Q: The target is a bacterial allophanate hydrolase, with this sequence: MTNETPLSGARASLPPDAVPIAVVGAHLTGMPLNGELTGAGGVLVKSCRTAPDYRLFVLPDTTPRKPGVVRAPGFSGPGLEVEVWALEPAAFGRFVAAIPAPLGVGKLRLEDGSEVPGFLCEAHAVAQAEEITALGGWRAYVSGRQATSQA

The starting minibinder is: QESYLRKRFSPEEAESILRIYAEDGYLTAEDLEELLEILRSRRGRSVTARNIQRWTQRPLRRNGILPPEQ

Backbone model:
């Protein structure tokens, strides 16, 4: 771990020891699991996109349904919609410890070149998963299921 | 920022979102019906993403999907 302050997560409005985490799916503002972040005292730092080399999948075997994100060096897509939240270190530890397989936390590169802890998925879990990278995010996926492709 | 929470949905879009949450395992069928009754009580007005989030939090805690309120 670097001692460097995360770019946006360490600006003046946050505690100096806050830990950033990028969330990509059901934890986004307005989505069903956002309450895990707000209930842990989390603060929204920013909404942005990942670097272009991430793919997004619908995990087939999770309950409730969740996305999986995998970094694919050399791939260039639209980037994925994420939110960066800040948690106190103890809350970060409990939050990460509760993440079920096949999800986990690794370093996630944002569009501005910075890296933060973020949700990633074990590679094996996406082998048979529907890829939705072209939608650019989980909100777009949910919106697409409710919306407009009327026959 | 809270810009997404101000996004508005027609009643039909909101119902579809709630049904998707039930399909995805966040809500039971009983929760869905309870929330659809709340939606109907708004008499056809649009609803915000904040409304939907607030309405779903209690069922999500009840179902063990969110931690208990502290």

All structures here are computed rather than measured, and each swap's effect is inferred from how a prediction model scores the interface.

How does Q53S, in the binder's fourth helix, fare?

A: Predicted binding is improved, and this mutant becomes the running best. The binder's Q53 lies against target G30 and hydrogen-bonds to target N34, whereas the shorter serine makes no lasting contact. Lost contacts don't explain a gain, though the long glutamine may fit awkwardly here.

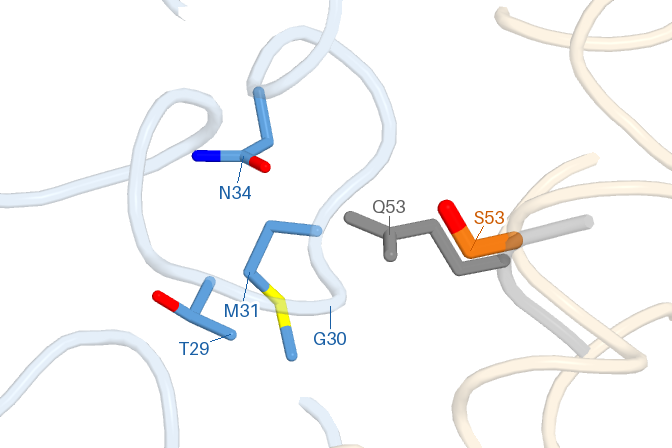
Q53S near target T29, G30, M31 and N34, with the old side chain gray, the new one orange and the target's residues blue. In every panel, a dashed line is a polar contact in that particular model; the text goes by what most predictions agree on, which may be fewer bonds.

Q: What does adding Y4L/E69M do?

A: Predicted binding is essentially unchanged, so neither swap is kept. In the first helix, Y4 rests on target T29, G30 and R139; leucine meets target S47 instead, in a shifted pose. The tail loses a faint touch on target G39. Binder F9 and E13 find new contacts around target S143, perhaps offsetting losses that include binder E23's salt bridge to target R145.

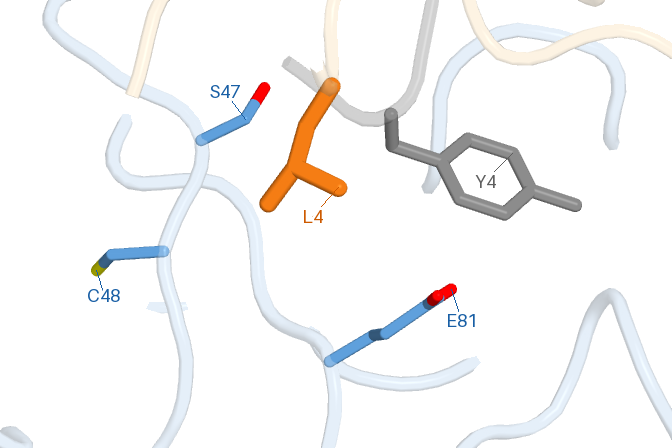
Y4L near target S47, C48 and E81, with the old binder laid onto the new pose.

Q: And Q1R/Y21A?

A: It scores below the running best. Arginine gives up Q1's contact with target S47. In the second helix, Y21 covers target P32 and hydrogen-bonds to the backbone of target G30, and alanine is too small to do either. Losing that ring is a plausible cause, but the two swaps can't be separated.

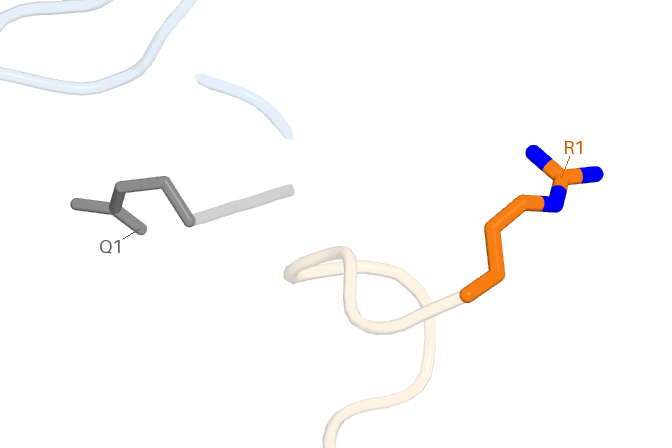
Q1R, with no target residue close enough to be drawn.

Q: What about D24P/L66M?

A: This pair is computed to be highly unfavorable, and the model cannot place the binder reliably. Binder D24 normally holds target R65 through both a salt bridge and a backbone-to-backbone hydrogen bond, while loop residue L66 sits against target L33, G35 and E36. Proline lacks a backbone NH and restricts the chain's shape, which makes it a suspect, though the methionine may contribute.

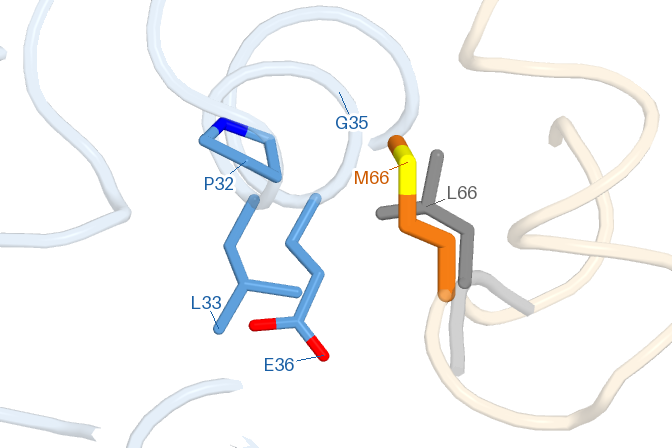
L66M laid onto the earlier pose, near target P32, L33, G35 and E36.

Q: How does Q1R/L60I compare?

A: Predicted binding is much weaker, with no dependable pose. In the running best, Q1 touches target S47, and L60, in the fourth helix, leans on target P32. Isoleucine is just as hydrophobic as leucine but branches closer to the backbone. There are no new contacts to show whether that, the arginine or their combination is responsible.

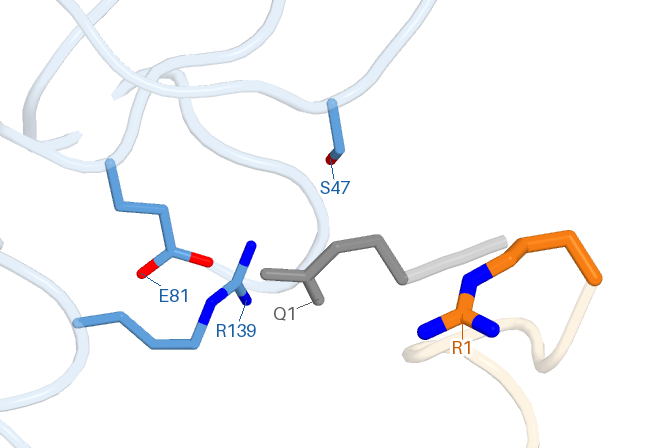
Q1R laid onto the earlier pose, near target S47, E81 and R139.

Q: What happens with E13Q alone?

A: It is far inferior by the score. E13, in the second helix, has no lasting target contact, and glutamine only grazes target Q146. Yet the pose shifts, breaking binder D24's backbone bond to target R65 and binder Y26's contact with target L33. The charge may help position the binder indirectly, but the local contacts don't account for so large a drop.

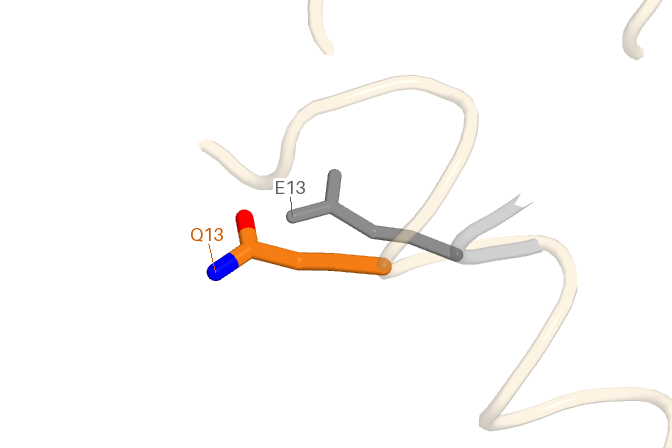
E13Q, with no target residue close enough to be drawn.

Q: And Q57E, which adds a negative charge?

A: Predicted binding is sharply reduced. Q57, in the fourth helix, makes no persistent target contact, and glutamate just brushes target G35 and T38. An acid may be unwelcome near this helix, which also carries target E36, although no direct repulsion is seen.

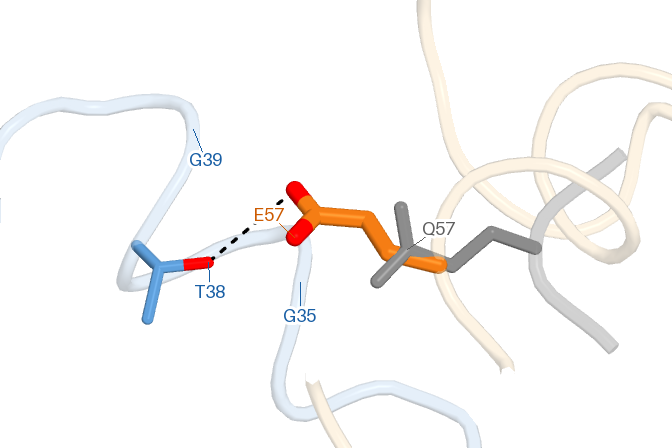
Q57E near target G35, T38 and G39.

Q: How does L60M do?

A: The mutant is inferior to the running best by the score. Methionine lies against target P32 just as leucine does, and binder I65 even gains a contact with target P64. The contacts leave the decline unexplained; the more flexible side chain may simply fit the proline ring less snugly.

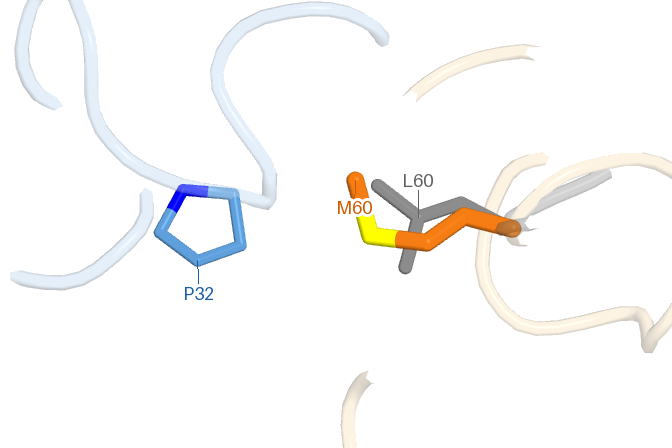
L60M beside target P32.

Q: What is the result for E23R/L66E?

A: It scores far below the running best. E23, in the second helix, forms a salt bridge with target R145. Arginine forfeits that and, despite a hydrogen bond to target Y141, sits close to the like charge of target R65. Glutamate at 66 loses the leucine's contacts with target L33, G35 and E36, and the pose shifts. Both swaps plausibly hurt, since each brings a charge to a region that already carries the same one.

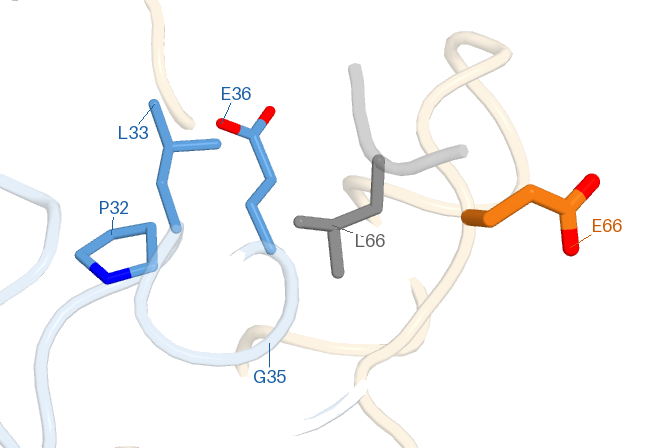
L66E near target P32, L33, G35 and E36.

Q: What about E23L by itself?

A: Predicted binding is weaker. Leucine cannot form the salt bridge and only skims target R145 and A147; binder Y21 also loses its hydrogen bond to target G30. This single swap suggests that an acid suits position 23, next to the target's arginines.

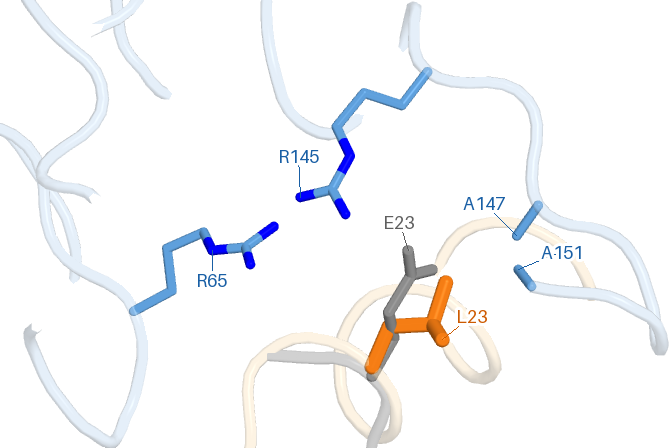
E23L near target R65, R145, A147 and A151.

Q: And D24L/L60I?

A: The mutant scores about level with the running best and is not carried forward. L24 loses the salt bridge to target R65 but keeps the backbone bond, and lies against target R65, W138 and Y141. I60 still meets target P32. The pose shifts, trading binder E23's salt bridge for contacts around target V142. Hydrophobic packing may therefore compensate for the charge at 24, and isoleucine at 60 is tolerated in this pairing.

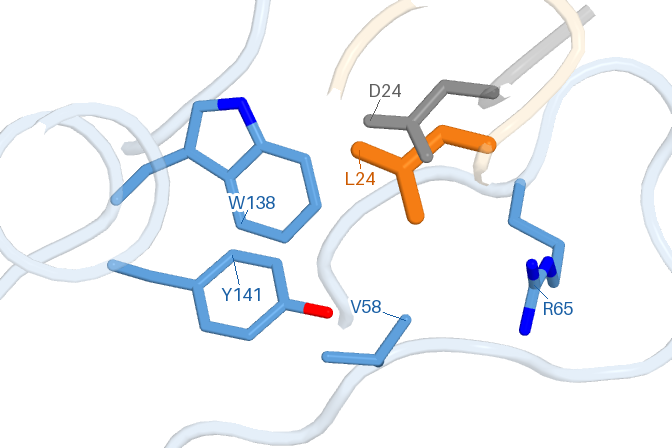
D24L near target V58, R65, W138 and Y141.

Q: Does E69K make a difference?

A: Predicted binding is about the same, so the running best stays. E69 has only a glancing contact with target G39, and lysine has no lasting one. Elsewhere, binder Q1 reaches target L44 and binder E12 gains a backbone hydrogen bond with target Q150, to no clear benefit. Charge seems to matter little at this tail position.

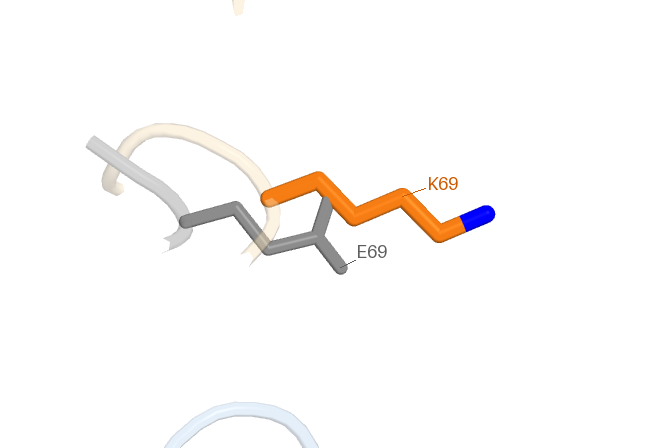
E69K, with no target residue close enough to be drawn.

Q: How does Y4F/Y21L fare?

A: The combination is computed to be unfavorable. F4 keeps the tyrosine's contacts with target T29, G30 and R139. L21 still reaches target P32, but has no hydroxyl to bond with the backbone of target G30. The visible loss is thus at 21, though neither swap is isolated.

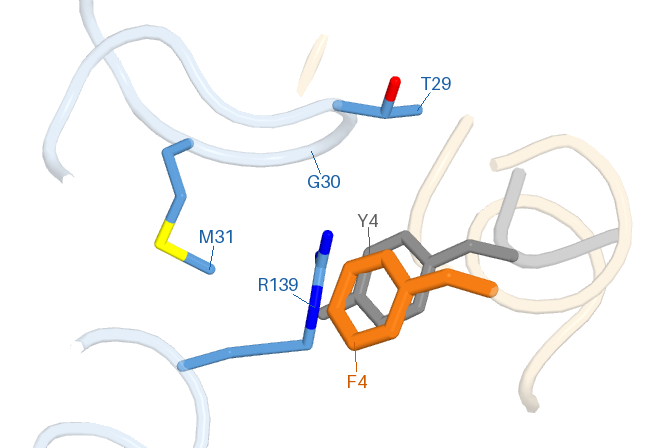
Y4F near target T29, G30, M31 and R139.

Q: And L5R/Y21L?

A: Predicted binding is greatly reduced. L21 again keeps target P32 and loses the bond to target G30. In the first helix, R5 touches target T29 as leucine does. The drop is larger than with Y4F/Y21L, hinting that a charge suits position 5 poorly, though the contacts don't show why.

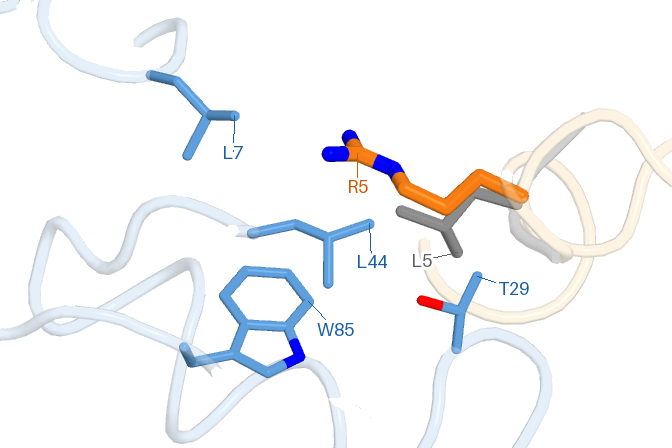
L5R near target L7, T29, L44 and W85, with the old binder laid onto the new pose.

Q: What does Y26H/L60D do?

A: It scores well below the running best, a large drop, and the binder takes a different pose. Loop residue Y26 nestles among target A26, P32, L33 and P64 and hydrogen-bonds to the backbone of target R65. The smaller histidine only brushes target P32 and L33, while aspartate at 60 loses target P32 altogether. Both swaps put polar groups at a hydrophobic patch, which probably explains the result.

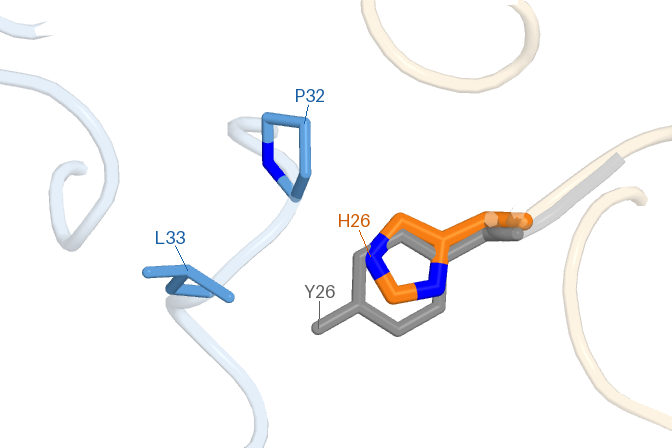
Y26H near target P32 and L33, with the old binder laid onto the new pose.

Q: What about Y4F/Y26F?

A: Predicted binding is far weaker, and no trustworthy pose emerges. Each swap removes just a hydroxyl. F4 keeps its contacts in Y4F/Y21L, so suspicion falls on F26, which cannot make the hydrogen bond to the backbone of target R65. That remains an inference from paired swaps.

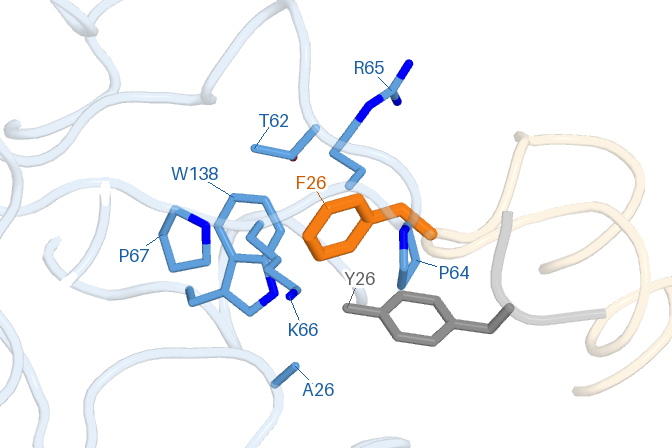
Y26F laid onto the earlier pose, near target A26, P64, R65, K66 and W138.

Q: And G25S?

A: This swap is computed to be very unfavorable, leaving the binder's placement uncertain. G25 hardly touches target P64, but it sits in the loop between binder D24 and Y26, both of which bond to target R65. Glycine allows backbone angles that other residues resist, so serine may distort this turn or crowd the target.

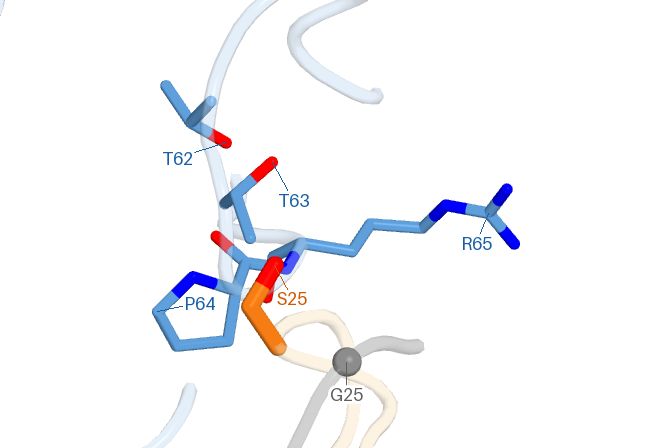
G25S laid onto the earlier pose, near target T62, T63, P64 and R65.

Q: How does E12Q/I17R compare?

A: Predicted binding is stronger, and this mutant becomes the running best. Neither old residue, both in the second helix, holds a steady target contact. R17 now lies along target V142 and Q146 and hydrogen-bonds to the latter, while Q12 makes a backbone hydrogen bond with target Q150. Binder F9 and S16 also engage target Q146, although binder Y21 loses its bond to target G30. Arginine's long stem and polar tip seem well matched to this helix, but the credit belongs to the pair.

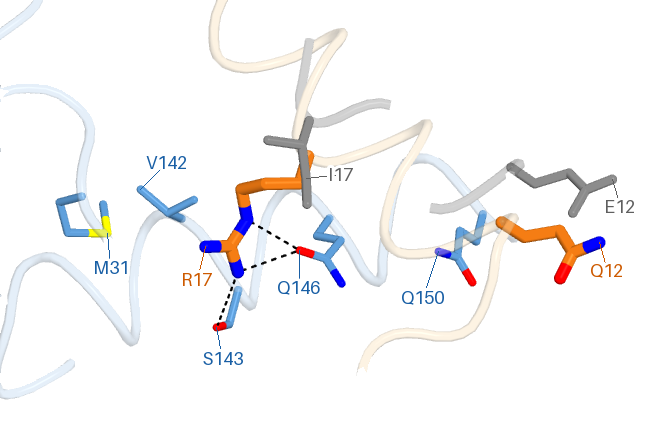
E12Q/I17R near target M31, V142, S143, Q146 and Q150.

Q: What does Y21F do on that background?

A: It is far inferior by the score, and is not kept. The pose changes, with the ring leaving target P32 for target Y141 and V142. Y21 already lacks its bond to target G30 here, so losing that bond cannot be the reason. The hydroxyl may favor the original placement in a way the contacts don't reveal.

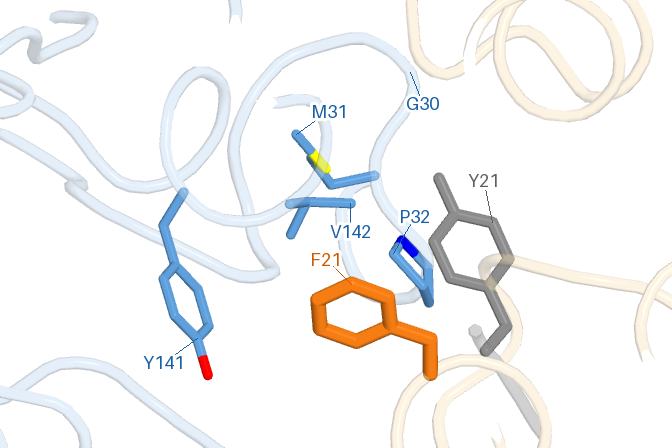
Y21F near target G30, M31, P32, Y141 and V142.

Q: Which design is best overall?

A: E12Q/I17R/Q53S, which scores far above the starting design and has a confidently predicted interface. Its sequence is: QESYLRKRFSPQEAESRLRIYAEDGYLTAEDLEELLEILRSRRGRSVTARNISRWTQRPLRRNGILPPEQ

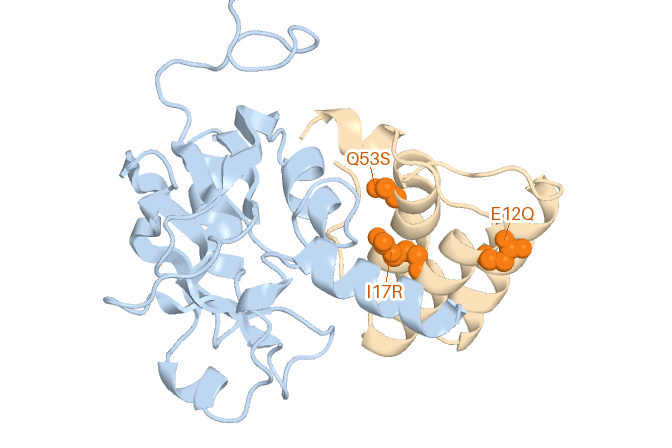
The final complex, with the target pale blue, the binder pale orange and the side chains that differ from the start as orange spheres.

Q: What does this target want from a binder?

A: The predictions favor hydrophobic cover around target P32 and L33, supplied by tyrosines at binder positions 21 and 26 and leucines at 60 and 66. Binder Y4 and L5 extend that cover to target T29. At target R65 and R145, they favor an acid at binder 23, glycine at 25, and hydrogen bonds from the backbone of 24 and the hydroxyl of 26. Aspartate works at 24, and leucine there breaks even when paired with L60I.

Along the target helix from V142 to Q150, the predictions favor binder Q12 and R17 together, supported by F9, S16 and I20, with glutamate retained at 13. Serine is preferred to glutamine at 53, while 69 appears permissive.

They argue against an acid at binder 57, methionine at 60, and replacing Y21 or G25. On evidence from paired swaps only, they also discourage proline at 24, arginine at 1, 5 or 23, acids at 60 or 66, and histidine or phenylalanine at 26.